# Reshaping a nanobody against a PIN domain-containing protein

The target, a PIN domain-containing protein from Verrucomicrobiota: MRLLDSNVVIYATQPSNAWLRGDMLSQPFAISQATRVEVLGWHRITPEDLRDLETFLEAGILLSITDAIADRAMRLRQEKKMSLGDAFIAATALEFDCELVTRNTDDYKHIAGLRLLNPFDQMPAALS

The starting nanobody, numbered sequentially along its chain: QVQLVESGGGSVQAGGSLRLSCAASGSTSGIIAMAWFRQAPGKGREGVAVIFVNTYYADAVKGRFTISQDNAKNTLYLQMNSLKPEDTAMYYCAARLSLSSSPGLLEEEAYEYWGQGTQVTVSS

A model of the two together, with the target as the first chain:
């Protein structure tokens, strides 16, 4: 199962990335509650952006932040500087055995056992 | 480290059109929004247009300017039509990497990376 990071959620809702939205919707995908809070809870979010993001996220599986996920996120941040959001997303992917979909794989390469997919490595050149 | 380089500025008569480009390079994978700002002589830098989930425009340019992007080329565009002398300014490309800060999409404080600007001059 594929877990989307916060940036991939944003990219997938952008009109210029219809190919990415189609690819994400073609298979089951998950998001962390941390992603939902980060993206939908932004203080300055507009009603239009909120609606578009909510519509996309309704197609996904929402994964709860369990005690095990929080414990792992804590350890990940102790090992290397990571944002709170990134640590929760990585911990969620490890605990649920997900492939983490991210454009920024370098931020996660240090984490043993975490499978990474950059969907932009497969972007069709003709659809720029 | 993100580098932004604007091009396409120049001089044009009122009513004319220009298309600005901004090439992004370096560690661009974290960019979540890109925007155009402008600064007229003696004034502060103001937001013009932004692409986030949707596009947003300053009131002064709505209906005349169109922001777009080409993700394959990491390039941001600003199509400027029906130009007015009041549009004369240095135009800057800017990139935002995080929603963790409070500033809105057209506020300069929201943007971590900036180009050096391209001059647009509109004569009457």
């Amino acid at each position: 199962m594929r877990l989307l990071d916060s940036n991939v959620v944003i990219y997938a809702t952008q009109p210029s990335n219809a190919w990415l939205r189609g690819d994400m919707l073609s298979q089951p995908f998950a998001i962390s509650q941390a992603t939902r809070v980060e993206v939908l809870g932004w203080h300055r979010i507009t009603p239009e952006d909120l609606r578009d993001l909510e519509t996309f996220l309704e197609a996904g599986i929402l994964l709860s932040i369990t005690d095990a996920i929080a414990d792992r996120a804590m350890r990940l941040r102790q090992e290397k500087k990571m944002s709170l959001g990134d640590a929760f997303i990585a911990a969620t992917a490890l605990e649920f055995d997900c492939e983490l979909v991210t454009r920024n794989t370098d931020d996660y390469k240090h984490i043993a056992g975490l499978r990474l997919l950059n969907p932009f490595d497969q972007m069709p050149a003709a659809l720029s | 480290q993100v580098q932004l380089v604007e091009s396409g500025g120049g001089s044009v008569q009122a009513g004319g059109s220009l298309r600005l480009s901004c090439a992004a390079s370096g560690s661009t994978s974290g960019i979540i929004a890109m925007a155009w700002f402008r600064q007229a002589p003696g004034k502060g830098r103001e937001g013009v247009a932004v692409i986030f989930v949707n596009t947003y425009y300053a009131d002064a340019v709505k209906g005349r300017f169109t922001i777009s992007q080409d993700n394959a080329k990491n390039t941001l565009y600003l199509q400027m039509n029906s130009l007015k002398p009041e549009d004369t300014a240095m135009y800057y490309c800017a990139a935002r990497l995080s929603l963790s800060s409070s500033p809105g999409l057209l506020e300069e404080e929201a943007y971590e990376y900036w180009g050096q600007g391209t001059q647009v001059t509109v004569s009457s």

All structures and binding effects here were computed, and no binder was made or measured.

## 1. E107→S

The binder's E107, in CDR3, formed a salt bridge with target R44. With serine in its place, predicted binding was weaker. S107 found no lasting partner, which suggested that the long, acidic side chain had been useful against the arginine. The starting design remained the running best.

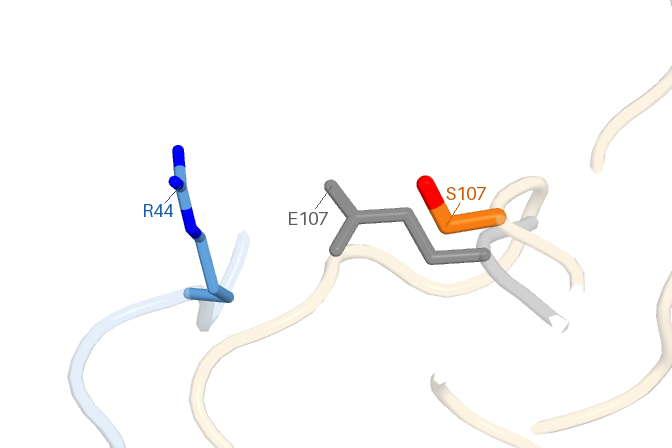
E107→S beside target R44, with the old side chain in gray, the new one in orange and the target in blue. These views use one predicted model apiece and draw its polar contacts as dashes; some don't hold up in repeat predictions, and the text doesn't count them.

## 2. Y56→H + E107→G

In CDR2, Y56 lay against target T46 and D49 and hydrogen-bonded to both, while E107 paired with target R44. Predicted affinity decreased. H56 kept only the packing with T46 and the bond to D49, and glycine could not replace the salt bridge. Either loss could have contributed.

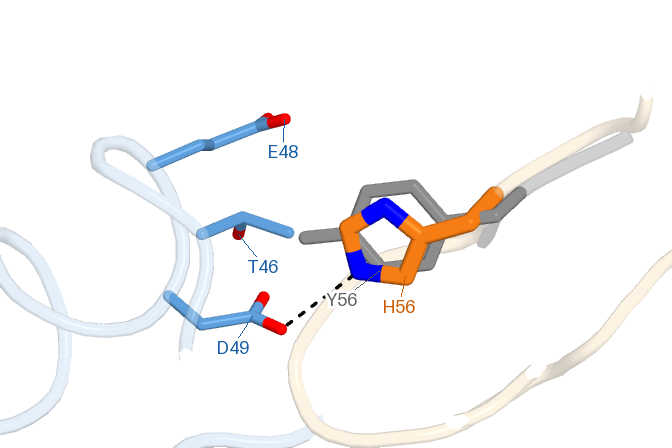
Y56→H with target T46, E48 and D49.

## 3. N54→D + S102→M

CDR2 residue N54 touched target E48 and hydrogen-bonded to D49 and D52, whereas S102 in CDR3 only grazed target H43 and R44. This mutant was predicted to destabilize the complex severely, and no reliable binding arrangement emerged. Placing aspartate among acidic residues probably caused repulsion, though the methionine's effect was not separated.

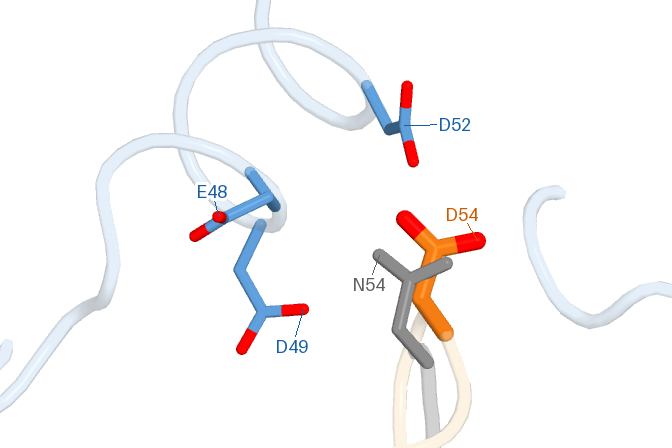
N54→D with target E48, D49 and D52.

## 4. V53→I + G104→L

V53 in CDR2 rested on target D49 and L53, and G104 in CDR3 lightly brushed target W42 and R44. Predicted affinity was lower. I53 additionally reached target I10 and T13, and L104 met R44, but the binder's S101 lost its backbone hydrogen bond to W42. The extra bulk may have nudged CDR3 out of position.

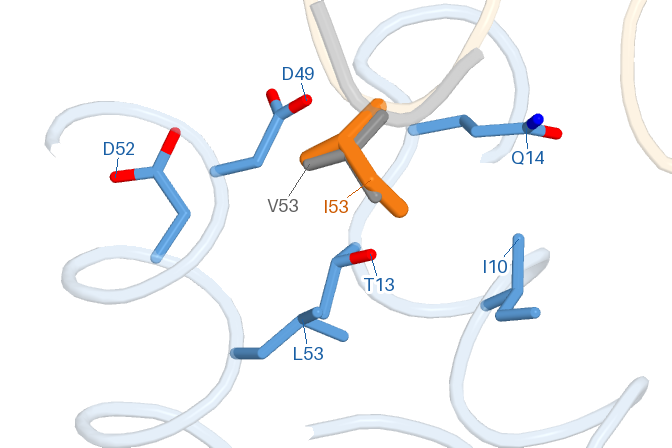
V53→I among target I10, T13, D49 and L53.

## 5. I31→L + Y56→P

I31 in CDR1 made a backbone hydrogen bond to target Y11, and Y56 engaged target T46 and D49. Predicted binding became much weaker. L31 preserved its bond, but P56 had no persistent contact. Proline lacks tyrosine's reach and hydroxyl and constrains the backbone, making it the likelier cause.

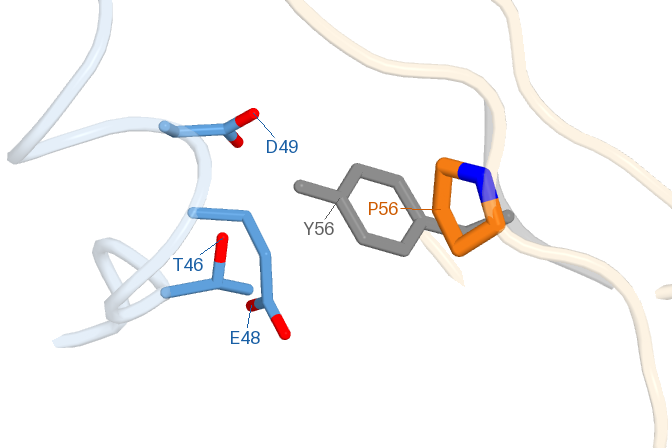
Y56→P near target T46, E48 and D49.

## 6. L99→W + E107→D

In CDR3, L99 leaned on target W42 and E107 paired with target R44. Predicted affinity decreased sharply. Yet D107 kept the salt bridge, and W99 spread across target S6, I10, E38, V39 and W42 while hydrogen-bonding to N7. The binder's I32 and N54 lost some packing, so the large ring may have displaced its neighbours, but the contacts did not fully explain the drop.

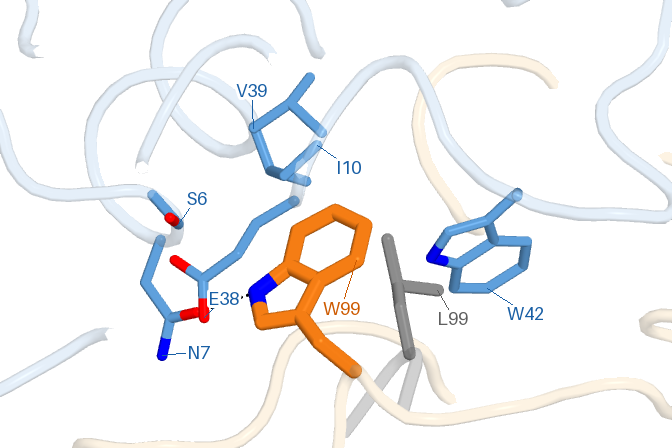
L99→W among target S6, N7, I10, E38, V39 and W42.

## 7. N54→F + L99→D

The binder's N54 hydrogen-bonded to target D49 and D52, and its L99 touched target W42. Predicted binding was far weaker, and the mutant could not be placed on the target with confidence. Both substitutions plausibly mismatched their surroundings: phenylalanine offered the carboxylates no side-chain hydrogen bond, and aspartate put a charge beside an aromatic surface.

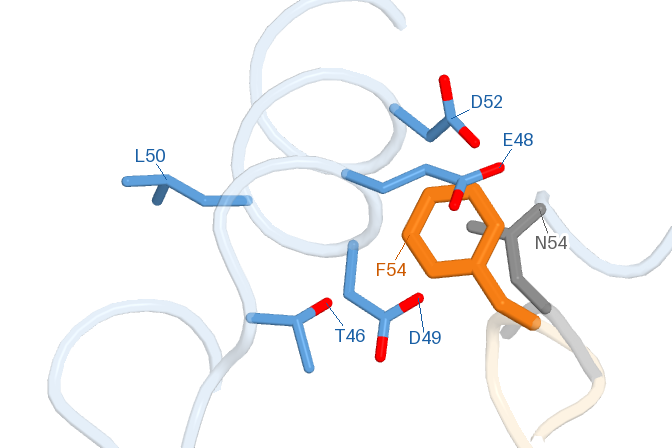
N54→F overlaid on the earlier design's pose, with target T46, E48, D49 and D52.

## 8. L99→Y

Here the leucine against target W42 was replaced alone. The substitution was predicted to destabilize the complex greatly. Y99 touched and hydrogen-bonded to target E38 instead, and the binder shifted. CDR1 gained bonds to target N104 and D107 but lost its backbone bonds to Y11. Accommodating the tyrosine hydroxyl may have drawn the binder out of a better position.

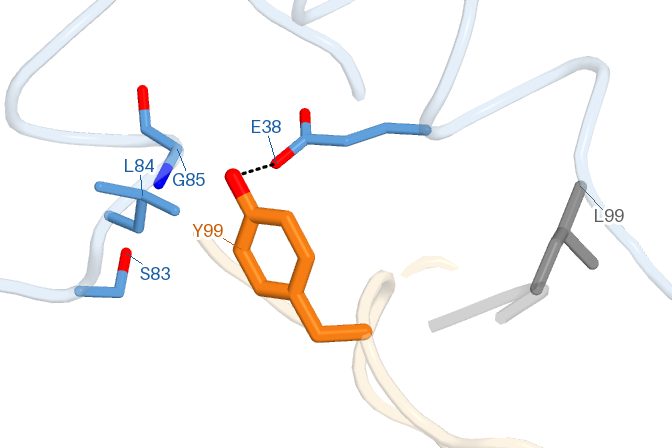
L99→Y with the two binders overlaid, near target E38, S83, L84 and G85.

## 9. F52→P + N54→Y

F52 in CDR2 nestled among target I10, W42 and D49, with a backbone bond to Q14, while N54 bonded to target D49 and D52. Predicted affinity was far lower, and the modelled complex was too uncertain to interpret. Removing an aromatic anchor and a compact hydrogen-bond donor together probably undid the fit of CDR2.

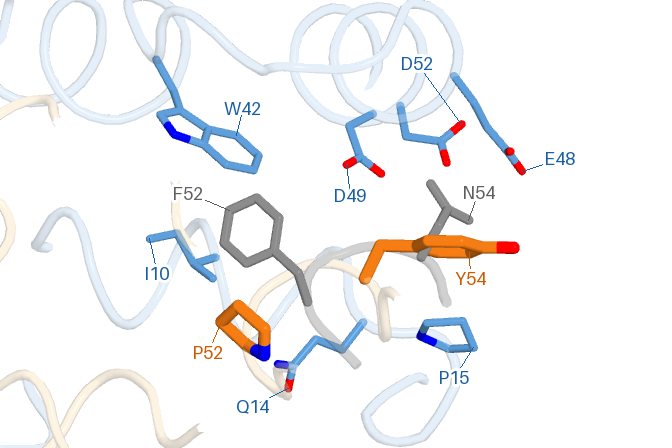
F52→P + N54→Y with target I10, Q14, W42, D49 and D52.

## 10. P103→D + L105→I

In CDR3, P103 skimmed target W42 and R44, and L105 sat against W42. The pair made predicted binding much weaker. Both new residues kept similar contacts, but the binder's L99 moved from target W42 to E38. A change in loop shape was a possible cause, since the local contacts explained little.

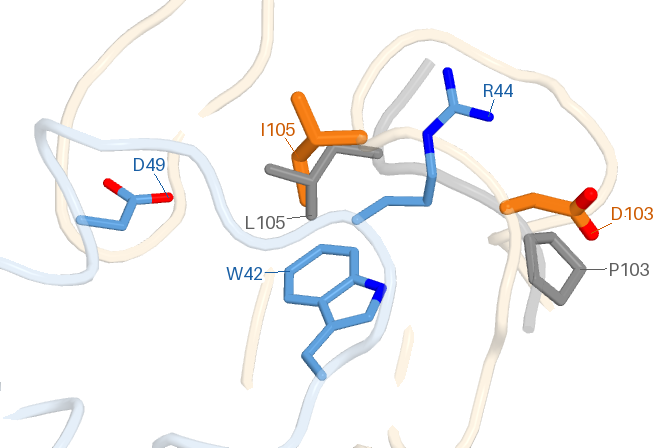
P103→D + L105→I near target W42, R44 and D49.

## 11. R96→I

CDR3 residue R96 lay against target W42. With isoleucine, predicted affinity decreased steeply. I96 made no sustained contact with the target. Arginine's long chain and flat, charged tip suit a tryptophan ring, and may also have supported the loop in a way that a short, branched residue could not.

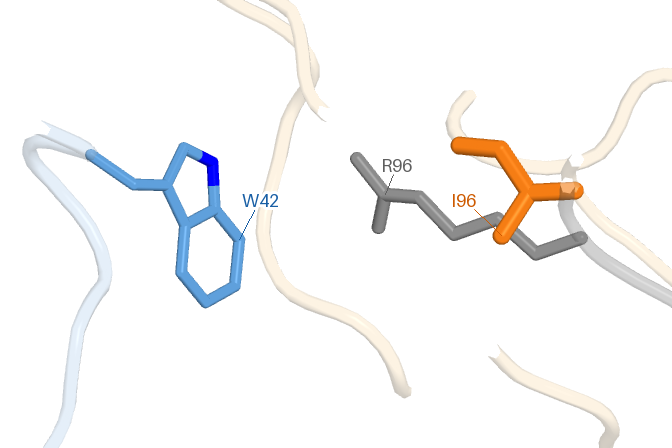
R96→I beside target W42.

## 12. S29→G

S29 in CDR1 made a backbone hydrogen bond to target Y11 and touched R103 and N104. Predicted binding was stronger. G29 made backbone bonds to both N7 and Y11 of the target. In the binder's framework, Q69 gained a bond to target Q14, and N71 traded target S16 for R103 and F120. Glycine's small size and flexibility probably let this side of the binder settle closer. This mutant became the running best.

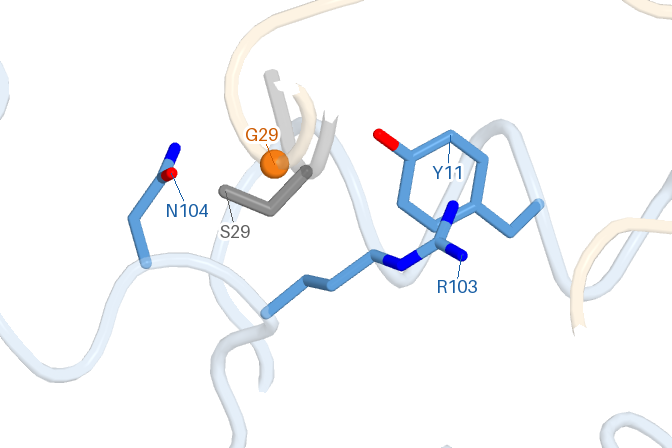
S29→G with target Y11, R103 and N104.

## 13. S102→D + P103→A

In the running best, S102 made a backbone hydrogen bond to target R44, and P103 only grazed target W42 and R44. Predicted affinity increased, although the contacts stayed the same. Aspartate may have been attracted to the arginine, or removing proline may have relaxed the loop. Both substitutions were carried forward.

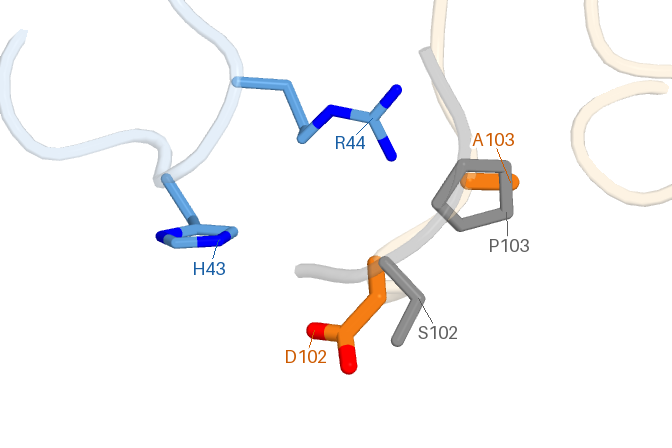
S102→D + P103→A beside target H43 and R44.

## 14. G30→N + Y56→R

G30 in CDR1 scarcely reached target N7, Y11 and N104, while Y56 bonded to target T46 and D49. Predicted affinity was essentially unchanged. N30 touched and hydrogen-bonded to N104, whereas R56 retained only the packing with T46. A gain in CDR1 may have offset a loss in CDR2. Neither substitution was kept.

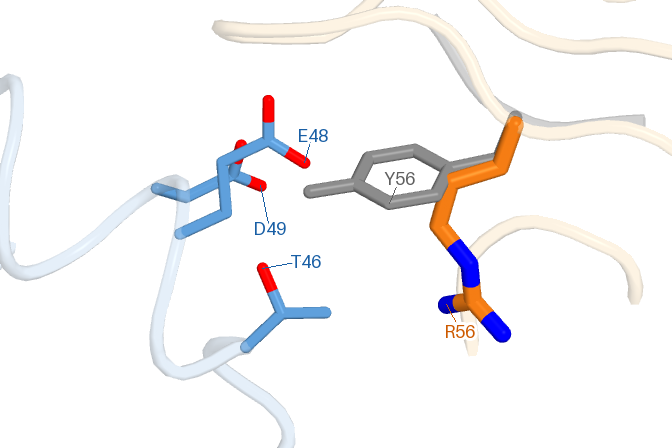
Y56→R with target T46, E48 and D49.

## 15. F52→W

The binder's F52 sat among target I10, W42 and D49, with a backbone bond to Q14. Enlarging the ring gave lower predicted affinity. W52 kept those contacts and added a hydrogen bond to D49, but the binder's N54 lost its backbone bond to that same residue. The new interaction apparently came at the expense of a better one.

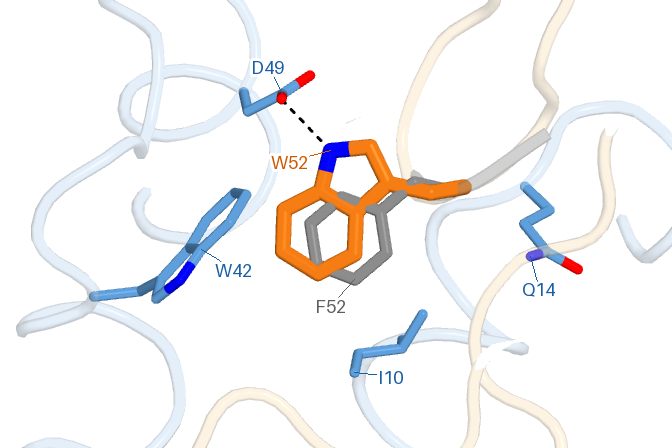
F52→W among target I10, Q14, W42 and D49.

## 16. L99→F + A103→F

In CDR3, L99 rested on target W42, and A103 made only glancing contact with W42 and R44. Predicted binding stayed about the same. F99 lay among target S6, N7, I10, E38 and V39, while F103 remained peripheral. Target W42 lost contact with the binder's residues 52 and 99 but gained R96. These exchanges may have balanced out, and the running best was retained.

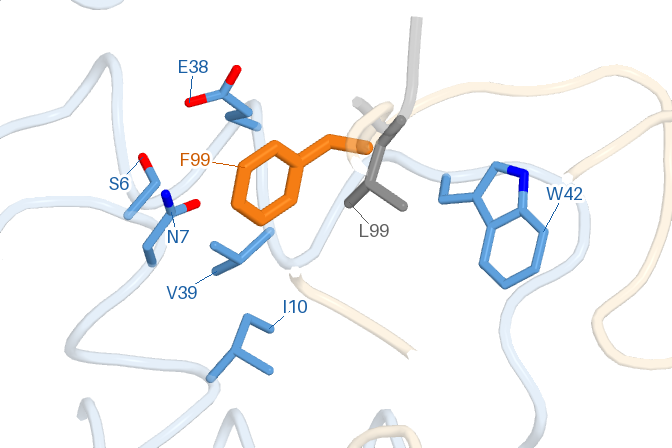
L99→F among target S6, N7, I10, E38, V39 and W42.

## 17. G29→Y + L105→V

The binder's G29 made backbone bonds to target N7 and Y11, and its L105 touched target W42. The mutant was predicted to destabilize the complex strongly. Y29 pressed against target R103 and N104 and lost the bond to N7, while framework contacts with target F120 and R103 disappeared. Bulk at position 29 probably held the binder away, although V105, still touching W42, could have contributed.

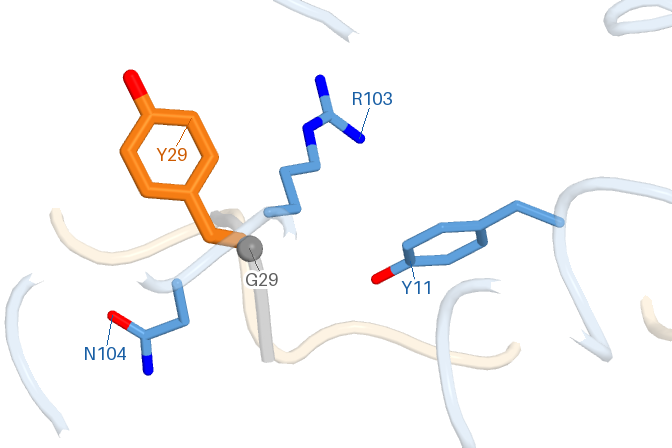
G29→Y with target Y11, R103 and N104.

## 18. T28→I + G30→S

In CDR1, T28 just brushed target Y11, and G30 lay at the fringe of target N7, Y11 and N104. Together, the substitutions were predicted to stabilize the complex. I28 rested against target R103, and S30 hydrogen-bonded to N104. Isoleucine plausibly suited the arginine's nonpolar stem, and serine offered the amide a small polar partner, though their contributions were not separated. Both were kept.

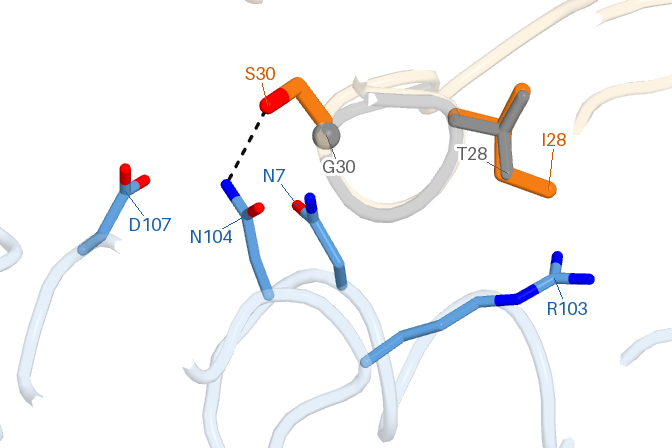
T28→I + G30→S with target N7, R103, N104 and D107.

## The resulting design

The best design overall was mutant 18, carrying T28→I + S29→G + G30→S + S102→D + P103→A. Its predicted affinity was far higher than that of the starting nanobody, and its interface was modelled with confidence.

Its sequence: QVQLVESGGGSVQAGGSLRLSCAASGSIGSIIAMAWFRQAPGKGREGVAVIFVNTYYADAVKGRFTISQDNAKNTLYLQMNSLKPEDTAMYYCAARLSLSSDAGLLEEEAYEYWGQGTQVTVSS

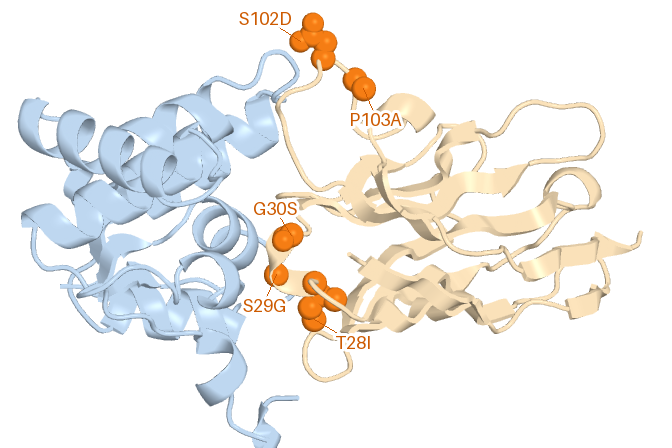
The whole final complex, with the target in pale blue, the binder in pale orange and the substituted side chains as orange spheres.

## What this target wants from a binder

In CDR1, the predictions favored backbone bonds to target N7 and Y11, with glycine at position 29. They also favored flanking it with a hydrophobic I28 against target R103 and a small, polar S30 facing target N104. Framework residues Q69, N71 and N74 extended the interface.

In CDR2, they favored the original residues: F52 and V53 for close hydrophobic packing, and N54 and Y56 as hydrogen-bond donors to the acidic patch around target D49. Every mutant that replaced N54 had far weaker predicted binding, although each carried a second substitution.

In CDR3, they favored leucines at 99 and 105 against target W42, glutamate at 107 for target R44, and the D102 and A103 pair. R96 was worth keeping, even though its contact with W42 did not persist in the final model.

The predictions argued against tyrosine at 99, tryptophan at 52 and removing the salt bridge at 107. Less directly, they disfavored bulk at 29, proline in CDR2, and tryptophan or aspartate at 99, where phenylalanine was tolerated in one pairing. Larger side chains often added contacts without raising predicted affinity, so the favored additions were those that left the existing backbone bonds and W42 packing in place.